Biochemist: The target is an MGMT family protein from Actinospica, or possibly one domain of it, and the binder is a nanobody.

Target: MTGSTSRPHVAPYVERVLALVRRIPPAKVMTYGDIAEFLEQGTARQVGAAMSGYGSTVPWWRVVNASGRLPENLRGEAAAHYLAEGTPFDLVGERVRLPRCRWDGSA

Starting nanobody: QVQLQESGGGLVQPGGSLRLSCAASGSDFSRYNMGWYRQPPGKQREWVATIGSGGQKFYADSVKGRFAISRDNAKNTVYLQMNDLKPEDTAVYYCNAFNAAETSWGQGTQVTVSS

Folding the sequences together gives this model.
Amino acid sequence: MTGSTSRPHVAPYVERVLALVRRIPPAKVMTYGDIAEFLEQGTARQVGAAMSGYGSTVPWWRVVNASGRLPENLRGEAAAHYLAEGTPFDLVGERVRLPRCRWDGSA
Amino acid sequence: QVQLQESGGGLVQPGGSLRLSCAASGSDFSRYNMGWYRQPPGKQREWVATIGSGGQKFYADSVKGRFAISRDNAKNTVYLQMNDLKPEDTAVYYCNAFNAAETSWGQGTQVTVSS
């Protein structure tokens, strides 16, 4: 058994979060909790932290809180993405309609 | 497939205004969502504003209150009214037309804001 460790500049957990987010199909979303559950690692808060730090490189609009929302400052740009992908969302509530677009991790 | 042509770019002083137009041809314009993007010198293309086929409007925080997107389906044209222009608004501005099936882009129009 070797003492091989994570690479110094890459957090393995963050990379697992980002790798999963890259797999979310257009017009589908996951919540922060869904991601933690799928990975069997971390919490919704830890997923949120990974997204806050590294999320600009992935389809970040496909990851939402339990209410189907993003932080307020991102909602306008996210709406453009939802229009482009056909994601069901509620304009007045500024949230995706989770029951109609929640992705379970299947292909 | 829709084809797009931007116009209205130019050189303007800080605080000035410009109106960009994007004319569409080749398809039923009313079925598309329309957007404006910009590519500042040496930077990646960034989203500016979107108007949905139903008329819903969305803006980047950096342009809210200064820019206004509109569309005229009878003329197959989307507009971007840009007020209170700042040097950081200097970019090539692109329009696009999109729906769930496809996306088309214009050629771009240069906007330069310089004192």
């Amino acid at each position: 058994m070797t003492g091989s460790t994570s690479r110094p500049h890459v957090a393995p957990y963050v990379e697992r979060v980002l790798a999963l987010v890259r797999r979310i199909p257009p017009a589908k979303v996951m919540t922060y909790g869904d991601i933690a559950e799928f990975l069997e690692q971390g919490t919704a808060r830890q997923v949120g932290a990974a997204m806050s730090g590294y999320g600009s490189t992935v389809p970040w609009w496909r990851v939402v809180n339990a209410s189907g929302r993003l932080p307020e400052n991102l909602r306008g740009e996210a709406a453009a993405h939802y229009l482009a992908e056909g994601t069901p969302f509620d304009l007045v509530g500024e949230r995706v309609r989770l029951p109609r677009c929640r992705w379970d991790g299947s292909a | 497939q829709v084809q797009l042509q931007e116009s209205g770019g130019g050189l303007v002083q800080p605080g000035g205004s410009l109106r960009l137009s994007c004319a569409a041809s080749g398809s039923d314009f009313s079925r598309y969502n329309m957007g404006w993007y910009r590519q500042p010198p040496g930077k990646q293309r960034e989203w500016v504003a979107t108007i949905g086929s139903g008329g819903q409007k969305f803006y980047a925080d950096s342009v809210k209150g200064r820019f206004a997107i509109s569309r005229d389906n009878a003329k197959n044209t989307v507009y971007l009214q840009m007020n209170d222009l700042k040097p950081e608004d200097t970019a090539v501005y692109y329009c696009n037309a999109f729906n769930a099936a496809e996306t088309s882009w214009g050629q771009g129009t240069q906007v330069t804001v310089s004192s």

Where is the site?

Structural biologist: Mainly on a helical stretch of the target that includes G76, A79, A80, L83 and A84. Numbering runs sequentially along each chain, with no antibody scheme. All structures and effects here are computed, not measured.

Biochemist: Every replacement is in the nanobody, and the parent sequence is the best design so far. In F58L's region, CDR2, what happens if that position changes together with CDR3, as F58→L + F98→L + N99→T + T103→P? F58 rests on the target's A79, L83, F89 and L91, F98 on L83 and A84, N99 grazes A84, and T103 has no stable contact. Is the predicted effect on affinity positive, negative or null?

Structural biologist: Strongly negative. No reliable pose emerges. Shrinking both aromatic side chains may remove too much hydrophobic contact, though neither is tested alone here.

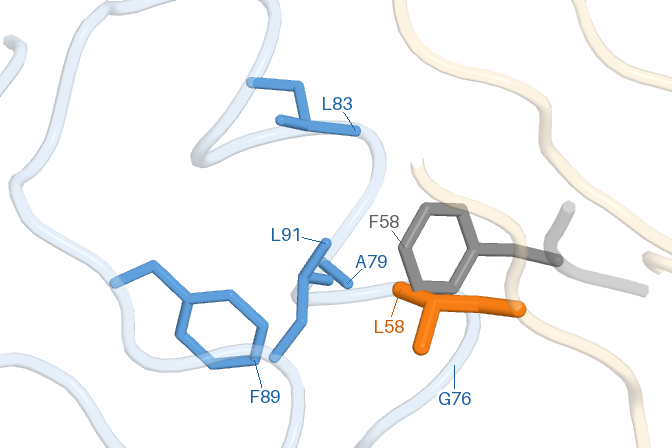
F58→L, with the old side chain gray, the new one orange, and target residues including A79, L83, F89 and L91 blue. Throughout, dashed lines are the polar contacts of just the one model drawn; some don't hold up in repeat predictions, and the text doesn't count them.

Biochemist: Take N33→V + M34→L + F98→L + A100→V. In CDR1, N33 skims the target's L83 and M34 has no lasting contact, while A100 brushes A84 and E85. A stronger or weaker candidate?

Structural biologist: Much stronger, by prediction, and it becomes the parent sequence. V33 sits against the target's A80, L83 and A84, and L98 against A80, H81 and A84. L34 and V100 add no evident contact. Aliphatic side chains plausibly suit this alanine-rich surface, though the credit is shared. F98→L also appears in the previous variant, so its company matters.

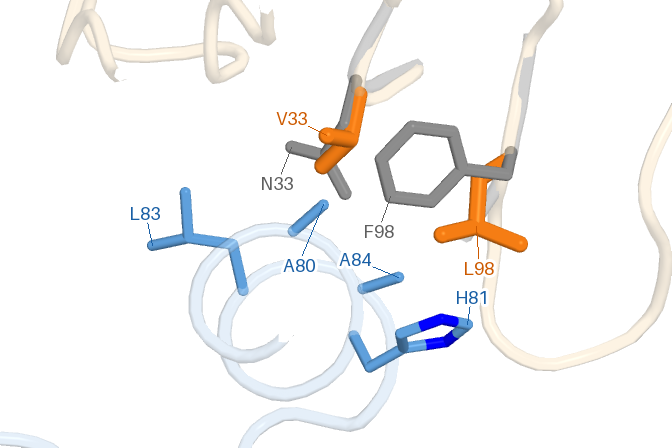
F98→L and N33→V by target A80, H81, L83 and A84, with the old binder overlaid on the new pose.

Biochemist: Would T50→I + Q56→M + F58→T + N99→M outcompete the parent sequence? In CDR2, T50 meets the target's A80, Q56 now meets L83, and F58 covers A79, L83 and L91.

Structural biologist: No, it is predicted to lose badly, with no credible docking. Isoleucine may crowd the space over A80, but the cause is unresolved.

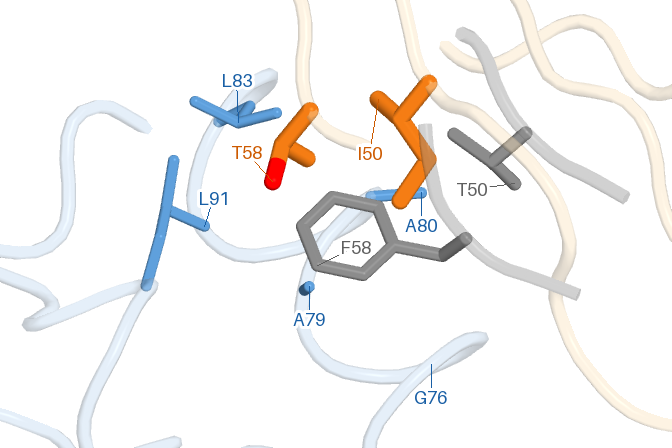
T50→I and F58→T near target A79, A80, L83 and L91.

Biochemist: What is the computed effect of V33→L + G52→K + F58→Y + N99→S? V33 lies on the helix, and G52 in CDR2 just reaches the target's L83.

Structural biologist: Sharply negative, and the placement is uncertain. Three side chains grow beside the same helix, perhaps beyond the room available.

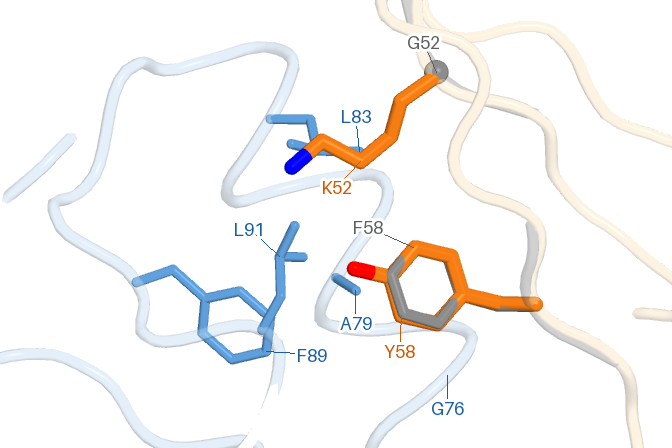
F58→Y and G52→K near target A79, L83 and L91, with the variant overlaid on the earlier pose.

Biochemist: And F58→V alone, giving up the ring against the target's A79, L83 and L91? Stronger or weaker?

Structural biologist: Stronger, the prediction suggests, so it is carried forward. V58 touches the target's G76 instead, and the nanobody's D61 comes near the target's E72, a like-charge pairing. These contacts don't explain the gain, although a compact side chain might let the helix seat better.

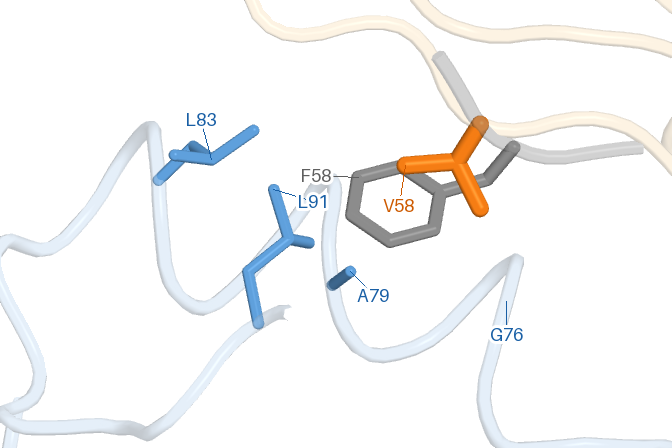
F58→V near target G76, A79, L83 and L91.

Biochemist: Would T50→N + L98→I + N99→D + V100→I beat that parent sequence? T50 contacts the target's A80, L98 spans A80, H81 and A84, N99 grazes A84, and V100 now leans on P26 in a target loop.

Structural biologist: No, it is expected to fall far behind, without a dependable pose. Isoleucine branches nearer the backbone than leucine and may fit poorly, while aspartate brings charge toward a nonpolar patch.

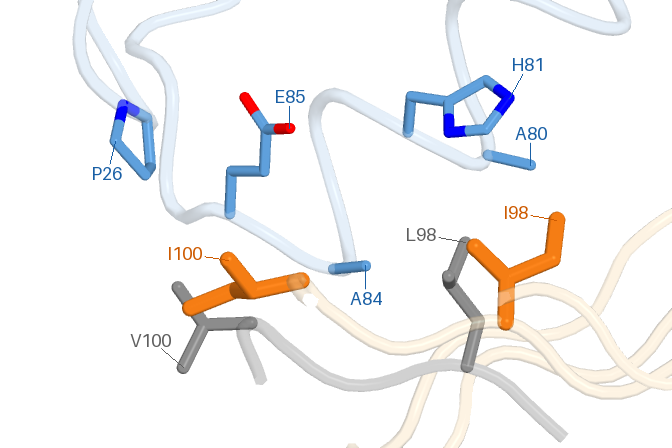
L98→I and V100→I near target P26, A80, H81 and A84.

Biochemist: Consider V33→Y + T50→I + G52→E + L98→G, at positions facing the target's A80, H81, L83 and A84. Which way does predicted affinity move?

Structural biologist: Far downward, with no convincing complex. Tyrosine may be too bulky for the helix face, and glycine removes the leucine's packing surface.

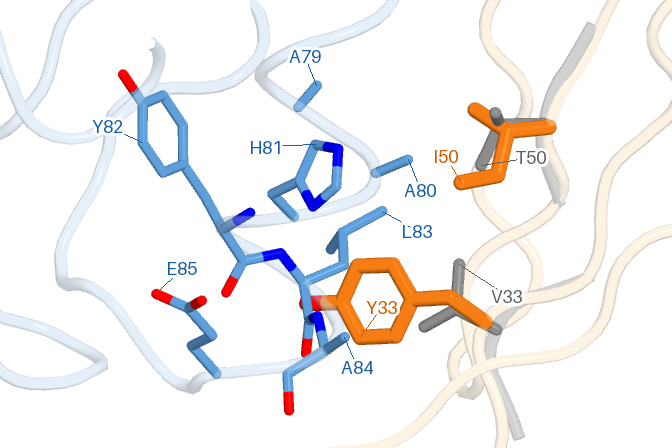
V33→Y and T50→I near target A80, L83 and A84, with the variant overlaid on the earlier pose.

Biochemist: Is T50→R + Q56→R + L98→R + V100→T a stronger or weaker candidate? The old residues touch the target's A80, L83, H81, A84 and P26.

Structural biologist: Much weaker in the prediction, which settles on no clear pose. The target has glutamates nearby, but these positions face mostly nonpolar groups, where long charged arginines are probably costly to bury.

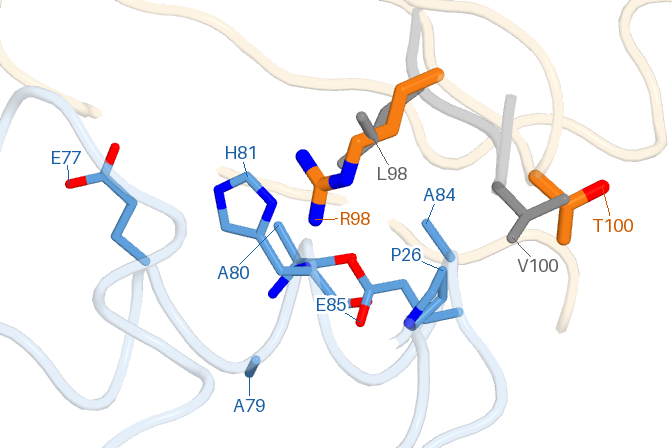
L98→R and V100→T near target P26, A80, H81 and A84, with the variant overlaid on the earlier pose.

Biochemist: Would V33→M + Q56→T + L98→W + V100→K outcompete the parent sequence? V33 and L98 share the target's A80 and A84, Q56 meets L83, and V100 meets P26.

Structural biologist: No, it is predicted to lose heavily and cannot be placed reliably. The helix may offer no cavity deep enough for methionine and tryptophan together.

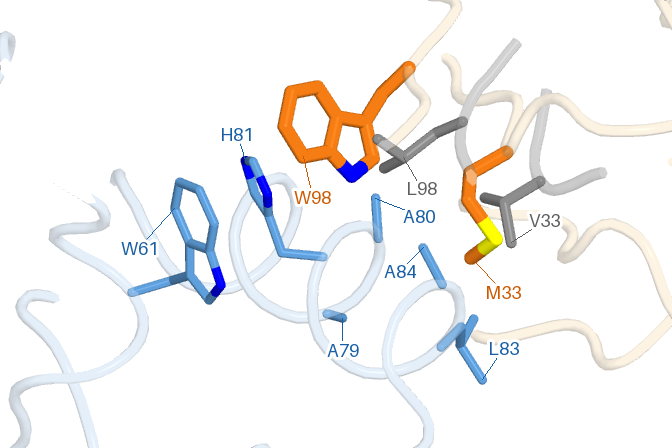
V33→M and L98→W near target A80, H81, L83 and A84.

Biochemist: What about Q56→E + V58→L + V100→I + T103→P? The first three rest on the target's L83, G76 and P26, respectively, and T103 is free. Positive, negative or null?

Structural biologist: Negative, as computed. E56 keeps L83 and L58 moves onto A79 and A80, but I100 loses P26 and P103 finds no partner. The nanobody's V33 leaves A80, and its framework Y37 loses both packing and a hydrogen bond with the target's E77. The longer leucine may nudge the helix out of position.

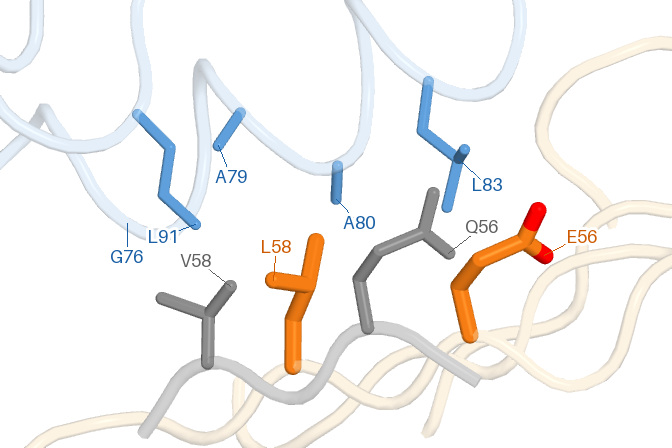
V58→L and Q56→E near target G76, A79, A80 and L83.

Biochemist: How does V33→T + T50→W + V58→F + L98→M rate as a candidate? V58 touches the target's G76, and the others all touch A80.

Structural biologist: Far weaker, the modelling suggests, with no trustworthy arrangement. Earlier designs accommodate F58, so tryptophan crowding A80 is a likelier suspect, though not an isolated one.

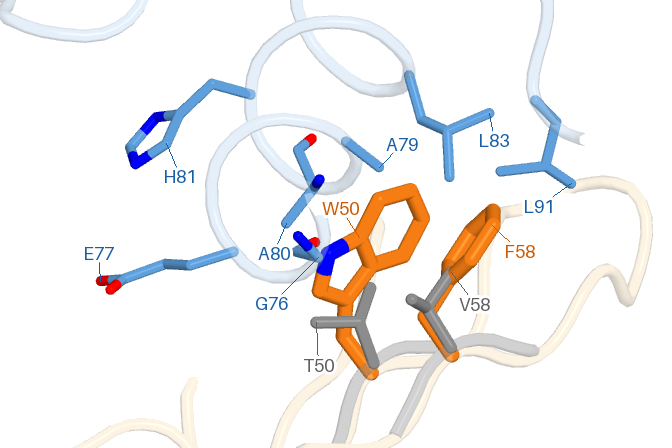
V58→F and T50→W near target G76, A79, A80 and L83, with the variant overlaid on the earlier pose.

Biochemist: Would V33→W + G52→S + N99→Y + V100→I displace the parent sequence? V33 lies across the target's A80, L83 and A84, G52 and N99 skim L83 and A84, and V100 meets P26.

Structural biologist: No, it is expected to trail by a wide margin, and its pose is doubtful. Two large rings may hold the nanobody off the helix.

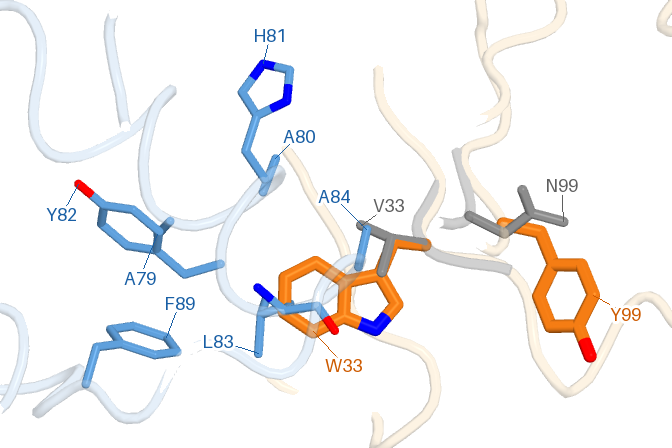
V33→W and N99→Y near target A80, L83 and A84, with the variant overlaid on the earlier pose.

Biochemist: What effect is predicted for V33→I + V58→P + L98→G + V100→Y, changing contacts with the target's helix from G76 to A84 and with P26?

Structural biologist: A large negative one, with no well-defined complex. Glycine again strips away L98's side chain, and proline could distort the strand at position 58.

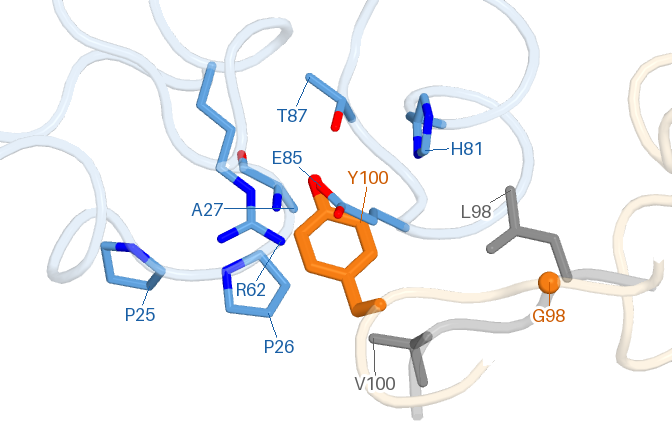
V100→Y and L98→G near target P26, H81 and E85, with the variant overlaid on the earlier pose.

Biochemist: Is G52→L alone stronger or weaker? The glycine makes only glancing contact with the target's L83.

Structural biologist: Much weaker, by prediction, and this single replacement is enough to leave the docking unresolved. Position 52 may lack room for a side chain or need glycine's backbone freedom. Either fits the variants with lysine, glutamate and serine there.

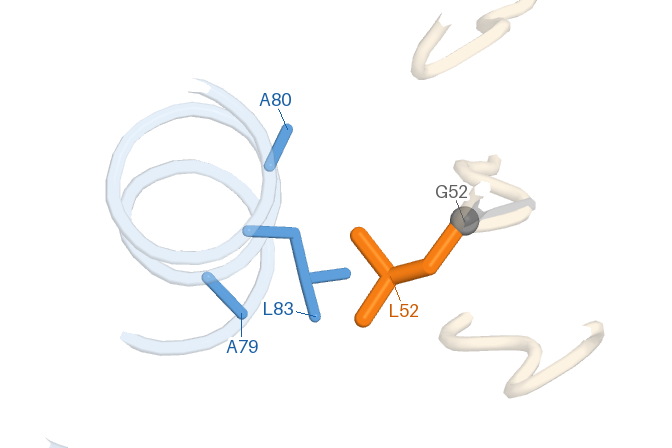
G52→L near target A79, A80 and L83, with the variant overlaid on the earlier pose.

Biochemist: Would G54→E + N99→G + A101→Y + T103→E outcompete the parent sequence? N99 grazes the target's A84, while G54 in CDR2 and A101 and T103 in CDR3 have no stable contacts.

Structural biologist: Yes, it plausibly would in the prediction, and it becomes the parent sequence. Y101 rests on the target's P26, G99 still skims A84, and neither glutamate engages the target. Aromatic rings pack well on proline, so Y101 may extend the interface, although no variant separates its contribution.

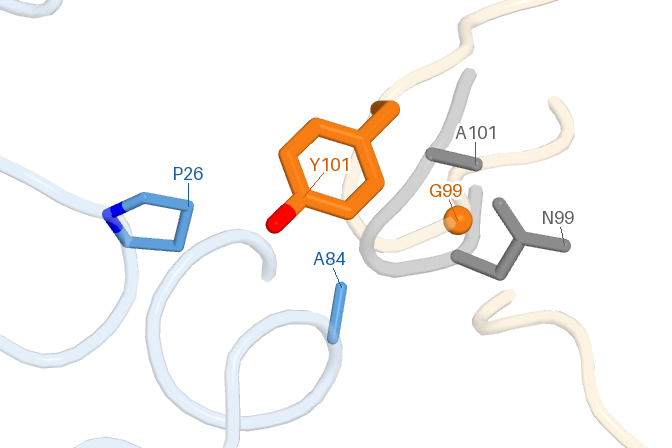
N99→G and A101→Y near target P26 and A84.

Biochemist: And the computed effect of T50→G + Q56→T + L98→I + V100→L? T50 meets the target's A80, Q56 meets L83, L98 spans A80, H81 and A84, and V100 meets P26.

Structural biologist: Strongly negative. T56 keeps L83, and L100 reaches E85 as well as P26. But G50 loses A80, I98 retains only A84, and the nanobody's V58 leaves G76. Thinner packing around A80 probably outweighs the added contact at the edge.

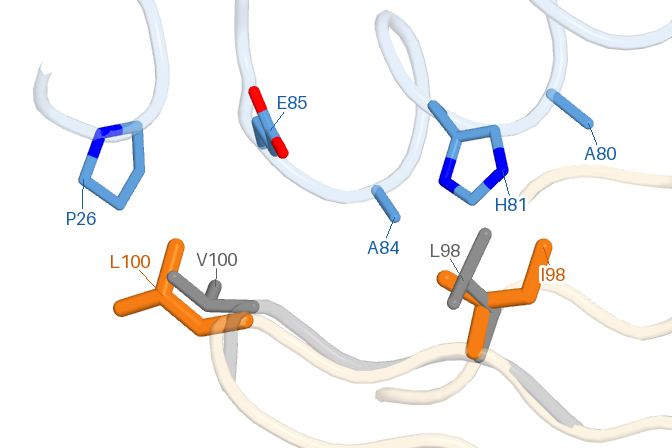
L98→I and V100→L near target P26, A80, H81, A84 and E85.

Biochemist: So which design is best overall?

Structural biologist: The one carrying N33→V + M34→L + G54→E + F58→V + F98→L + N99→G + A100→V + A101→Y + T103→E. It is predicted to bind far better than the start, with a confidently modelled interface.

Final nanobody: QVQLQESGGGLVQPGGSLRLSCAASGSDFSRYVLGWYRQPPGKQREWVATIGSEGQKVYADSVKGRFAISRDNAKNTVYLQMNDLKPEDTAVYYCNALGVYEESWGQGTQVTVSS

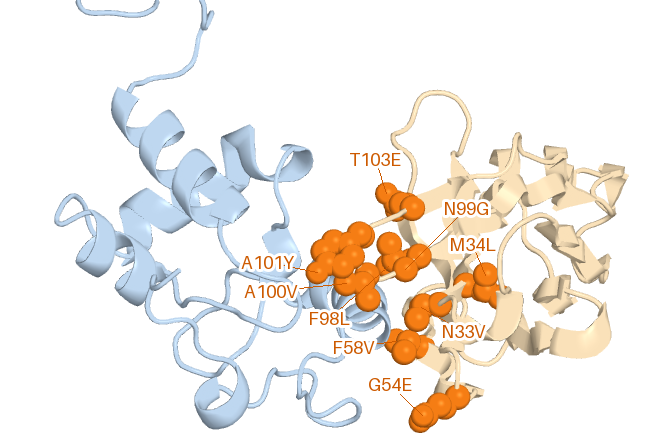
The whole final complex, with the target pale blue, the binder pale orange, and side chains that differ from the start as orange spheres.

Biochemist: What does this target want from a binder?

Structural biologist: The predictions favor modest, closely fitting side chains against its helix. The nanobody's V33, T50 and L98 surround the target's A80, with V33 also covering L83 and A84, and L98 covering H81 and A84. Q56 adds contact with L83, and valine does better than phenylalanine at 58, by G76. Framework W47 lies on G76 and E77, and Y37 hydrogen-bonds to E77. At the edge, nonpolar V100 and aromatic Y101 cover the target's P26.

They favor keeping glycine at 52, avoiding large rings or charges at 33, 50 and 98, and not cutting 50 or 98 down to glycine. Only the preferences at 52 and 58 rest on single replacements, so the others are less certain.